Mutating a nanobody against an S4 domain protein

The target was an RNA-binding S4 domain-containing protein from Pseudomonadota.

Target sequence: MSFRPDEAAGPGQRCDVWLFRARLFKSRALAAACITSGAVRVERAGGVQRLSRPAAAIRPGDTLIFMRGGTLVRVTVLDLGARRGPPAEARRLYTQDGPPHAHSD

Starting nanobody, numbered sequentially along its chain: QVQLQESGGGLVQAGGSLRLSCAASGSIIERSTVGWYRQAPGKQRELVAHSGIFGTTSYADSVKGRFTISRDNAKNTVYLQMNSLKPEDTAVYYCNALVRLSTTRPERYWGQGTQVTVSS

This is the structural model for those sequences.
Amino acid sequence: MSFRPDEAAGPGQRCDVWLFRARLFKSRALAAACITSGAVRVERAGGVQRLSRPAAAIRPGDTLIFMRGGTLVRVTVLDLGARRGPPAEARRLYTQDGPPHAHSD
Amino acid sequence: QVQLQESGGGLVQAGGSLRLSCAASGSIIERSTVGWYRQAPGKQRELVAHSGIFGTTSYADSVKGRFTISRDNAKNTVYLQMNSLKPEDTAVYYCNALVRLSTTRPERYWGQGTQVTVSS
């Protein structure tokens, strides 16, 4: 739910919901399990923190770091989205850093 | 370069309304996640509202039901309609656009800010 108080509060979306909308996980439940296990980190101005609650808010400009199929994934949130849409729509919710594993989606 | 210019701030009585505008120098609003931030004296800057490329809007709990973000892509302009204003809404309001100009990271652009003062 909450992060460090030195980050300005503001509107966001639950991390599990966003990961599902972005098609980075096949189901919301799988996204939530990954977050609860401590395998998802958020990079913001001021540092990196490990998430523990699926309801933790993420916002445009946040970078999420997690493991997917044994590969470290870094994505920067561009848009919170309205729904889990088709893959082309989902890919526009974020930009992906690092090696070209983007083809595997 | 992208430039953002806010207007519409001012002094208003509690319970009143204001409409802020943010004009972009390029035709970028349609392709951007846009938002309004505010900073009161002695406080951290906070995200008030944002609007995604697909029309999704989100609001801080403190302004839900009172503020409405909208955009007019043809005019390349973003708006913040502020109703039922309270003294606690007093702040400098900043327009923001999160724009993908590179292949890896989006770039964030800020306006210069417009003062909103709500008197009791």
């Amino acid at each position: 739910m909450s992060f460090r108080p030195d980050e300005a509060a503001g509107p966001g979306q639950r991390c599990d919901v966003w990961l599902f909308r972005a098609r980075l996980f096949k189901s919301r439940a799988l996204a939530a399990a990954c977050i609860t296990s401590g395998a998802v980190r958020v990079e913001r101005a001021g540092g990196v923190q490990r998430l523990s609650r699926p309801a933790a808010a993420i916002r445009p400009g946040d970078t999420l770091i997690f493991m997917r199929g044994g590969t470290l994934v870094r994505v920067t949130v561009l848009d919170l989205g309205a729904r889990r849409g088709p893959p082309a729509e989902a890919r526009r919710l974020y930009t992906q850093d690092g090696p070209p594993h983007a083809h595997s989606d | 370069q992208v430039q953002l210019q806010e207007s519409g701030g001012g002094l208003v009585q509690a319970g009143g309304s204001l409409r802020l505008s943010c004009a972009a120098s390029g035709s970028i609003i349609e392709r951007s996640t846009v938002g309004w931030y505010r900073q009161a004296p002695g406080k951290q800057r906070e995200l008030v509202a944002h609007s995604g490329i697909f029309g999704t809007t989100s609001y801080a709990d403190s302004v839900k039901g009172r503020f409405t973000i909208s955009r007019d892509n043809a005019k390349n302009t973003v708006y913040l309609q502020m109703n039922s204003l309270k003294p606690e809404d007093t702040a400098v309001y900043y327009c923001n656009a999160l724009v993908r100009l590179s292949t890896t990271r989006p770039e964030r652009y800020w306006g210069q800010g417009t003062q909103v003062t709500v008197s009791s």

All structures and binding outcomes described here were predicted by computation, not measured.

1. The first variant gave the binder phenylalanine in place of His50, arginine in place of Gly52 and asparagine in place of Thr104. It was predicted to bind far more weakly than the starting design. In CDR2, His50 had packed against target Pro11, Pro60 and Leu80, and Gly52 had grazed target Asp79. In CDR3, the Thr104 backbone had hydrogen-bonded to target Thr95. The variant could not be placed reliably, so its new contacts were unknown.

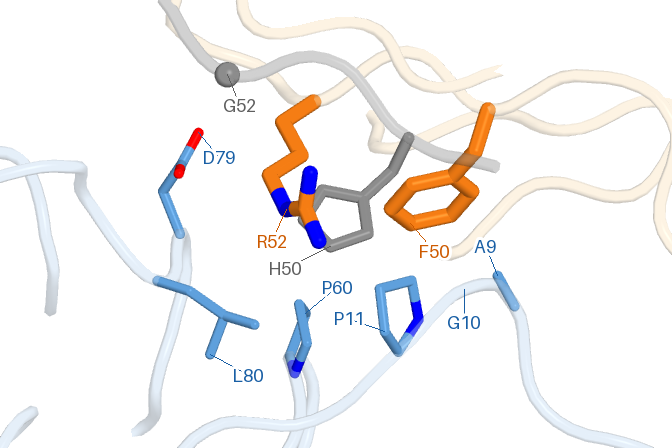
Phenylalanine in place of His50 and arginine in place of Gly52, with old side chains gray, new ones orange and target residues, including Pro60 and Asp79, blue. Each close-up shows one of several predicted models, with close polar atoms joined by dashes; the description keeps to bonds found in a majority of the models.

2. With phenylalanine in place of Tyr59 and serine in place of Thr103, the modelled interface improved, and both mutations were kept. Phe59 only brushed target Gly10 and Pro11, and Ser103 newly reached the edge of target Gln96. Elsewhere, binder Arg100 gained hydrogen bonds to the target backbone at Arg91 and Tyr94, although binder Pro106 and Arg108 lost contacts. The benefit may therefore have been indirect.

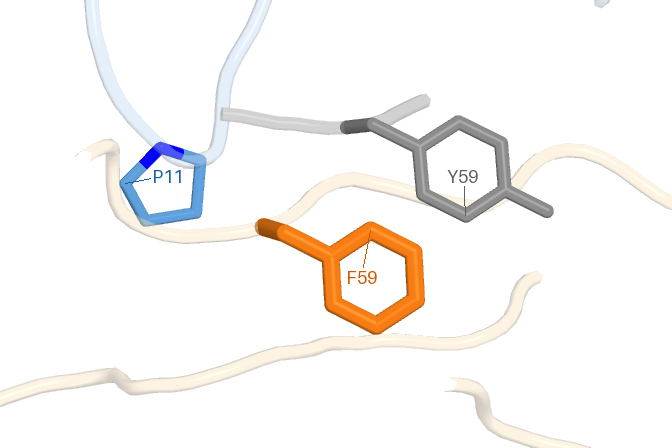
Phenylalanine in place of Tyr59, beside target Pro11.

3. Tyrosine in place of His50, glutamate in place of Arg100 and lysine in place of Thr104 were expected to make a weaker binder than the best design so far. No dependable binding geometry emerged. Glutamate cannot donate the hydrogen bonds that Arg100 had made to the target backbone, and tyrosine may have crowded target Pro11, Pro60 and Leu80, but neither effect was isolated.

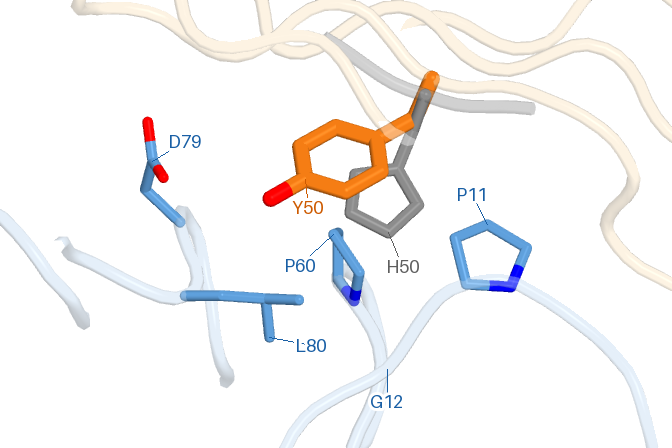
Tyrosine in place of His50, with target Pro11, Pro60 and Leu80.

4. This variant combined valine in place of Thr33, glutamate in place of Ser58, alanine in place of Leu98 and isoleucine in place of Val99. Predicted binding weakened greatly, and the binder's position became uncertain. Valine lacks the hydroxyl through which Thr33, in CDR1, had bonded to the backbone of target Leu78. Alanine lacks most of the hydrophobic surface that Leu98 had laid against target Pro60 and Leu78. Either loss could have contributed.

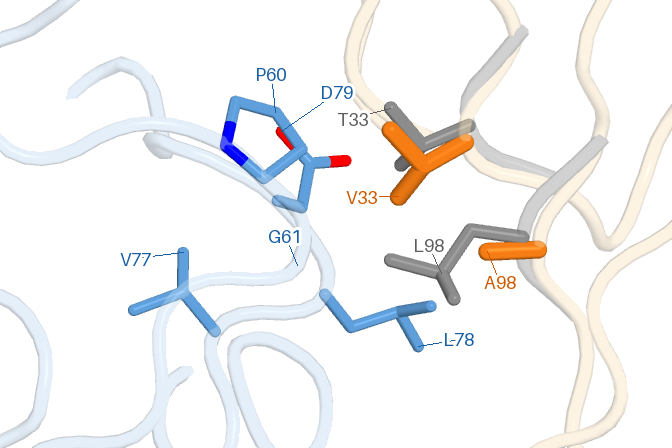
Valine in place of Thr33 and alanine in place of Leu98, overlaid on the earlier pose near target Pro60 and Leu78.

5. Tyrosine in place of Ser58, introduced alone, caused the modelled interface to deteriorate. Serine had rested against target Pro11, whereas tyrosine only skimmed target Leu80. The binder shifted, separating its Leu47, His50 and Thr56 from target Arg59, Leu80 and Ala82, respectively. In this sequence background, the ring apparently could not be accommodated without disturbing its neighbours.

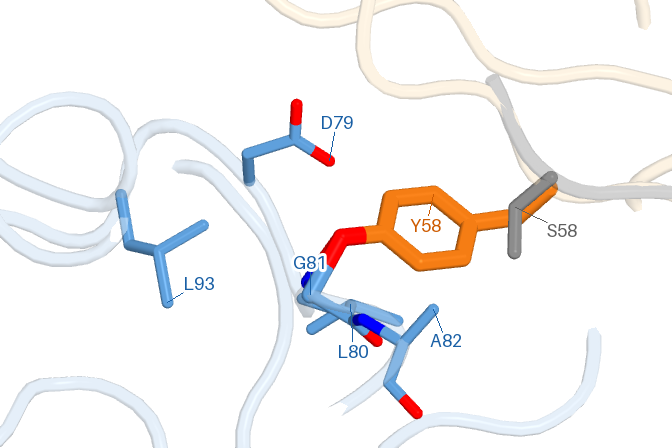
Tyrosine in place of Ser58 near target Leu80 and Ala82, with the old binder overlaid on the new pose.

6. Tyrosine in place of Ser58 was then combined with isoleucine in place of Thr56, threonine in place of Ser102 and glycine in place of Pro106. The variant was predicted to bind more tightly, and all four mutations were carried forward. Tyr58 now packed against target Pro11 and Leu80 and hydrogen-bonded to the target backbone at Gly81, while Ile56 preserved the contact with target Ala82. Gly106 gave up proline's packing and binder Arg105 lost its salt bridge to target Asp97, but binder Ser103 and Arg108 gained bonds to the target backbone at Gln96 and Pro60. The accompanying mutations presumably helped the tyrosine fit.

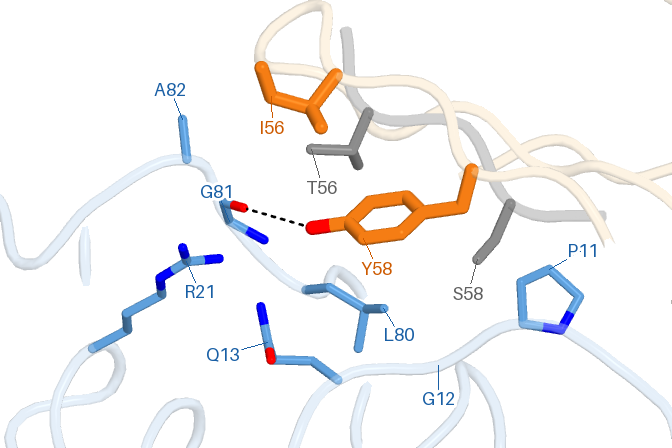
Tyrosine in place of Ser58 and isoleucine in place of Thr56, with target Pro11, Leu80, Gly81 and Ala82.

7. With threonine in place of Gly52 and glutamine in place of Leu98, the modelled interface deteriorated sharply, leaving no trustworthy complex. A polar amide was probably a poor replacement for leucine against the nonpolar target Pro60 and Leu78. Threonine also added bulk near target Asp79, where there may have been little room.

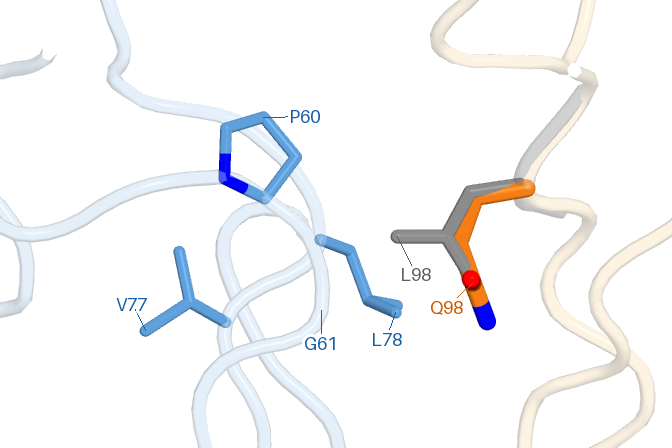
Glutamine in place of Leu98, overlaid on the earlier pose near target Pro60 and Leu78.

8. Glutamine in place of Arg100 left predicted binding about the same and was not adopted. Like arginine, it lay against target Leu78 and bonded to the backbone of target Tyr94. It added packing and hydrogen bonds around target Arg91, Arg92 and Thr95, while binder Ser103 lost its bond to target Gln96. A positive charge thus seemed unnecessary at this position.

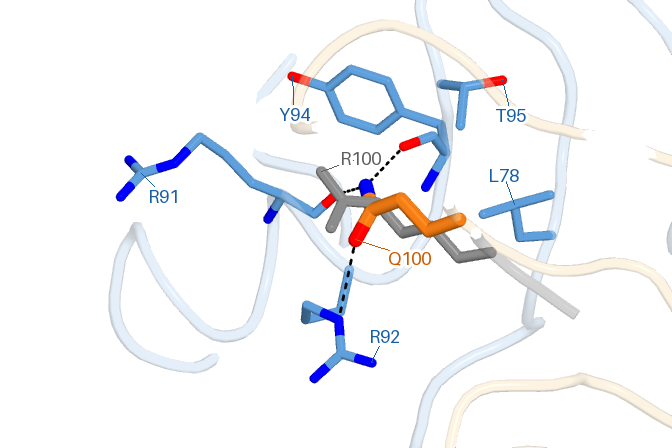
Glutamine in place of Arg100, with target Leu78, Arg91, Arg92 and Tyr94.

9. A variant with arginine in place of Thr33, tryptophan in place of Thr104 and isoleucine in place of Arg108 was expected to be a much weaker binder. Its contacts could not be assigned. Thr33 had fitted against target Pro60 while hydrogen-bonding to target Leu78 and Asp79, a setting probably too tight for arginine. Isoleucine also could not reproduce the bond from Arg108 to the target backbone.

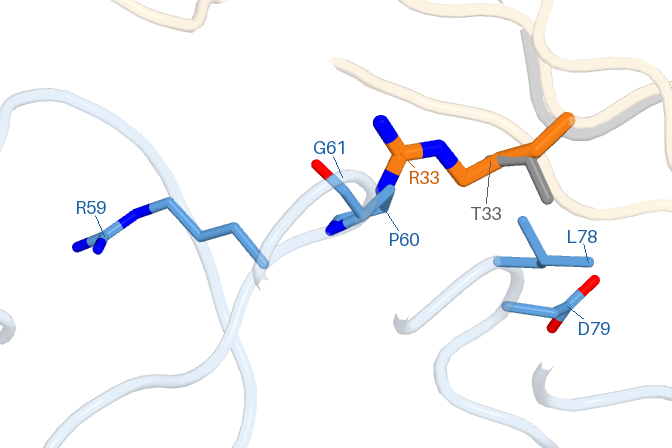
Arginine in place of Thr33, overlaid on the earlier pose near target Pro60, Leu78 and Asp79.

10. Aspartate in place of Arg100 and serine in place of Thr104 produced a large fall in predicted affinity. Asp100 formed a salt bridge with target Arg92 but lost the bond to the backbone of target Tyr94, and Ser104 made no lasting contact. The binder moved, breaking hydrogen bonds from its Thr33 and His50 and parting its Leu98 from target Pro60. The new charge pair evidently did not compensate.

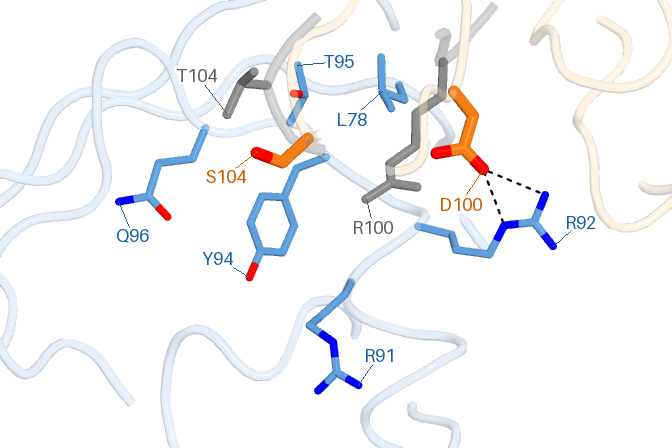
Aspartate in place of Arg100 and serine in place of Thr104, with target Arg92, Tyr94 and Thr95.

11. The next variant, with tyrosine in place of Phe59 and threonine in place of Gly106, was predicted to bind more weakly. Binder position 59 remained peripheral. Unlike glycine, Thr106 packed against target Thr76 and Leu78 and hydrogen-bonded to target Thr95. However, binder Thr33 and Ser103 lost their bonds to target Asp79 and Gln96, which may have outweighed those gains.

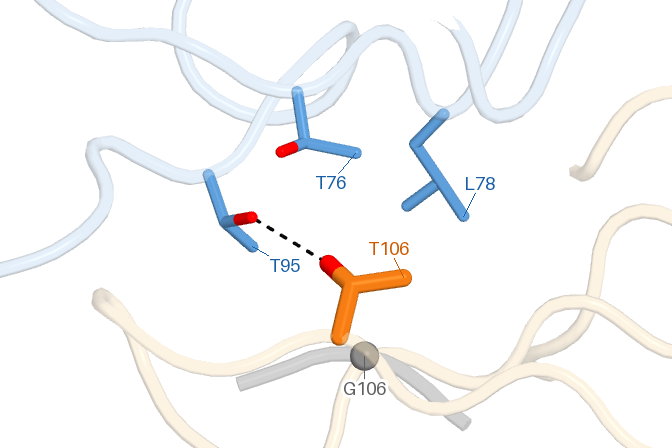
Threonine in place of Gly106, with target Thr76, Leu78 and Thr95.

12. Leucine in place of Phe54 and methionine in place of Gly106 were expected to give a weaker binder. The phenyl ring had spanned target Asp79, Glu89, Arg92 and Leu93, whereas leucine kept only the Arg92 packing, with a backbone bond to Asp79. Met106 spread across target Thr76, Val77, Leu78 and Thr95, but the binder shifted, and its Thr33 and His50 lost contacts. Either mutation might have caused the movement.

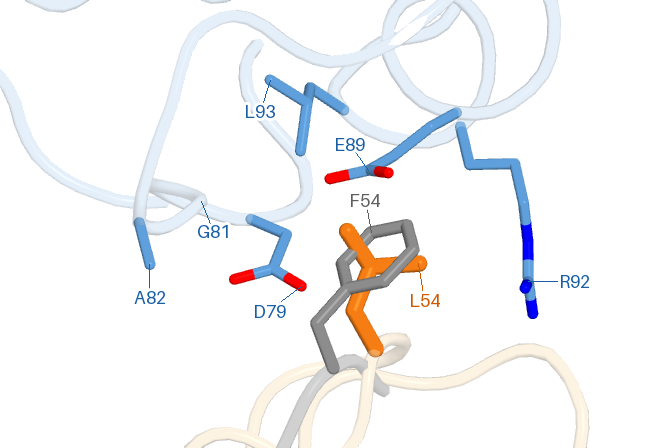
Leucine in place of Phe54, with target Asp79, Glu89, Arg92 and Leu93.

13. With proline in place of Phe54 and tyrosine in place of Arg100, the nanobody was predicted to bind far more weakly. No convincing bound arrangement was found. Proline removed a broad aromatic contact and may have distorted CDR2, while a rigid tyrosine may have been unable to reach the backbone of target Tyr94 as arginine had.

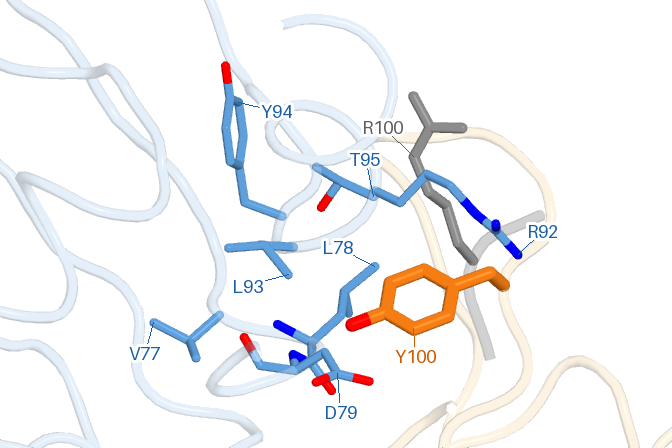
Tyrosine in place of Arg100, overlaid on the earlier pose near target Leu78, Arg92 and Tyr94.

14. Tyrosine in place of Gly106 improved the modelled interface, and this variant became the best design so far. Glycine had hardly reached target Thr95, whereas tyrosine packed against target Thr76 and Leu78. As the only mutation, it accounted for the gain. Covering those side chains with a ring was apparently worth more than the hydrogen bond lost between binder Arg108 and target Pro60.

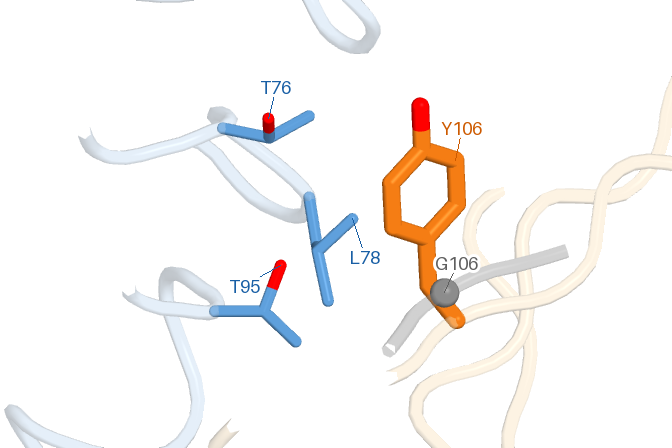
Tyrosine in place of Gly106, with target Thr76, Leu78 and Thr95.

15. Methionine in place of Thr33 and glutamine in place of Tyr58 severely weakened predicted binding. The complex was too uncertain to inspect. Methionine could not supply threonine's hydroxyl to target Leu78 and Asp79, and glutamine lacked the flat ring that had covered target Pro11, Gly12 and Leu80. Both were plausible causes.

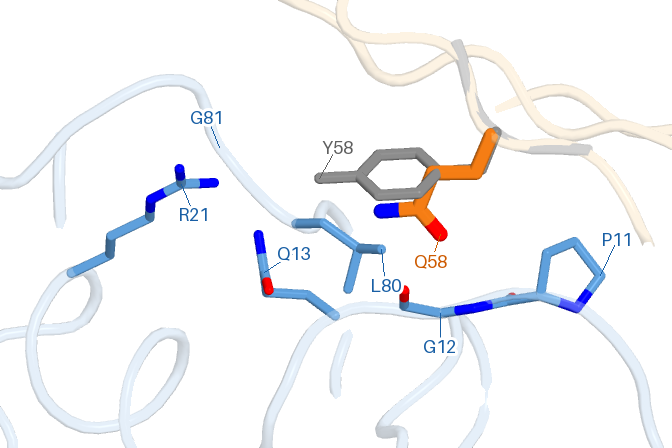
Glutamine in place of Tyr58, overlaid on the earlier pose near target Pro11, Gly12 and Leu80.

16. A variant carrying glutamine in place of Ser103 and tryptophan in place of Tyr106 was expected to be a far weaker binder. It had no well-defined position on the target. Tryptophan may have been too bulky beside target Thr76 and Leu78. Ser103 had bonded to target Gln96 through its backbone, so the old contacts did not reveal what changing its side chain would do.

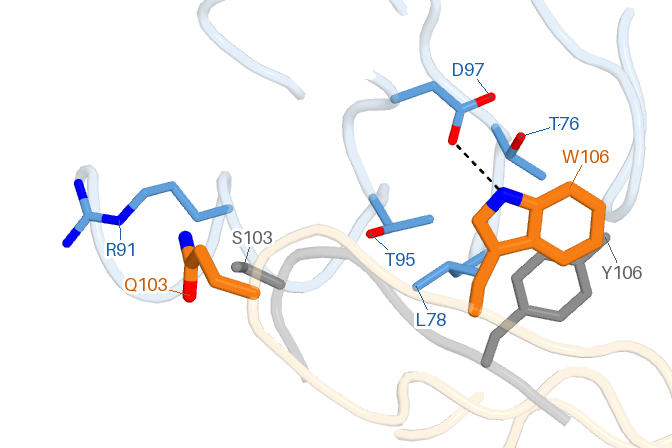
Tryptophan in place of Tyr106 and glutamine in place of Ser103, with target Thr76, Leu78 and Thr95.

17. Leucine in place of Ile56 was combined with phenylalanine in place of each of Leu98, Arg100 and Tyr106. The modelled interface deteriorated greatly, and no reliable structure resulted. All three CDR3 positions had touched target Leu78, so the rings may have crowded one another. Phe100 also could not replace arginine's hydrogen bonds to the target backbone at Arg91 and Tyr94.

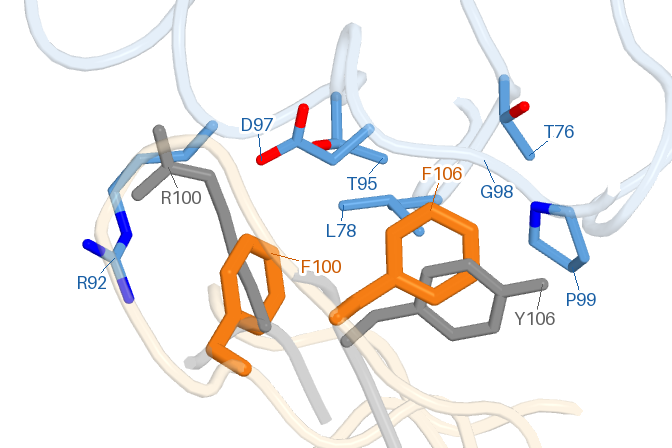
Phenylalanine in place of Tyr106 and of Arg100, with target Thr76, Leu78 and Arg92.

18. With valine in place of Phe59, glutamine in place of Arg100 and serine in place of Thr102, the variant was predicted to bind more tightly and was kept. Gln100 retained the packing against target Leu78 and the bonds to target Arg91 and Tyr94, though not the packing against target Arg92 and Thr95. Val59 and Ser102 touched the target as lightly as their predecessors. Glutamine alone had been neutral in variant 8, and the contacts did not explain this gain.

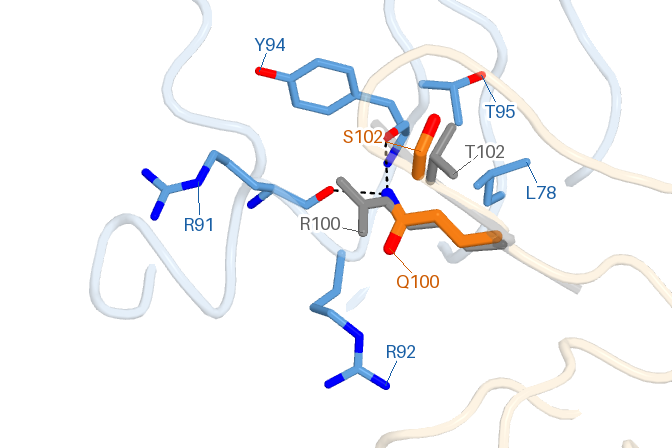
Glutamine in place of Arg100 and serine in place of Thr102, with target Arg91, Tyr94 and Thr95.

Variant 18 was the best design overall, with a confidently modelled interface and much tighter predicted binding than the starting nanobody. It differed from the start in having Ile56, Tyr58, Val59, Gln100, Ser103 and Tyr106.

Final sequence: QVQLQESGGGLVQAGGSLRLSCAASGSIIERSTVGWYRQAPGKQRELVAHSGIFGITYVADSVKGRFTISRDNAKNTVYLQMNSLKPEDTAVYYCNALVQLSSTRYERYWGQGTQVTVSS

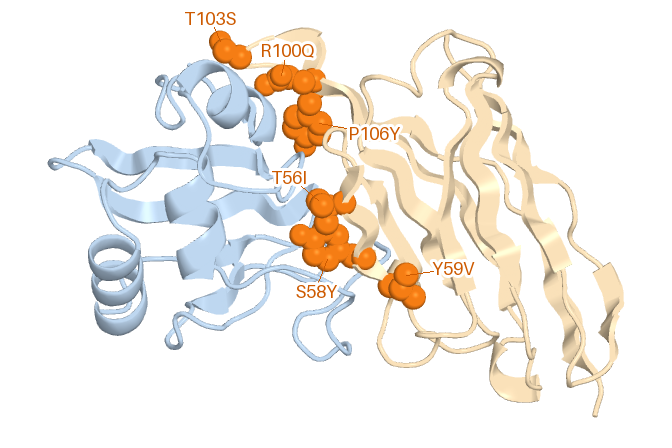
The final complex, with the target pale blue, the binder pale orange and side chains that differ from the start as orange spheres.

The predictions favored a binder that covered the target's nonpolar Pro11, Pro60, Leu78 and Leu80 while hydrogen-bonding to nearby backbone. At the centre were the binder's small, hydroxyl-bearing Thr33, its compact, hydrogen-bonding His50 and its aliphatic Leu98, with the aromatic Phe54 extending to target Arg92 and Leu93. Every variant that altered these residues or binder Gly52 had weaker predicted binding, although none was mutated alone.

Around that centre, the predictions favored tyrosine at binder position 106 and a flexible hydrogen-bond donor, glutamine or arginine, at 100. Tyrosine at 58 was favored only in combination, in a background that included the hydrophobic Ile56, and Ser103 paired its backbone with that of target Gln96. The disfavored variants suggested avoiding long side chains at binder position 33, small, polar or aromatic ones at 98, acidic or aromatic ones at 100 and tryptophan at 106, as well as new contacts that came at the cost of displacing Thr33 and His50.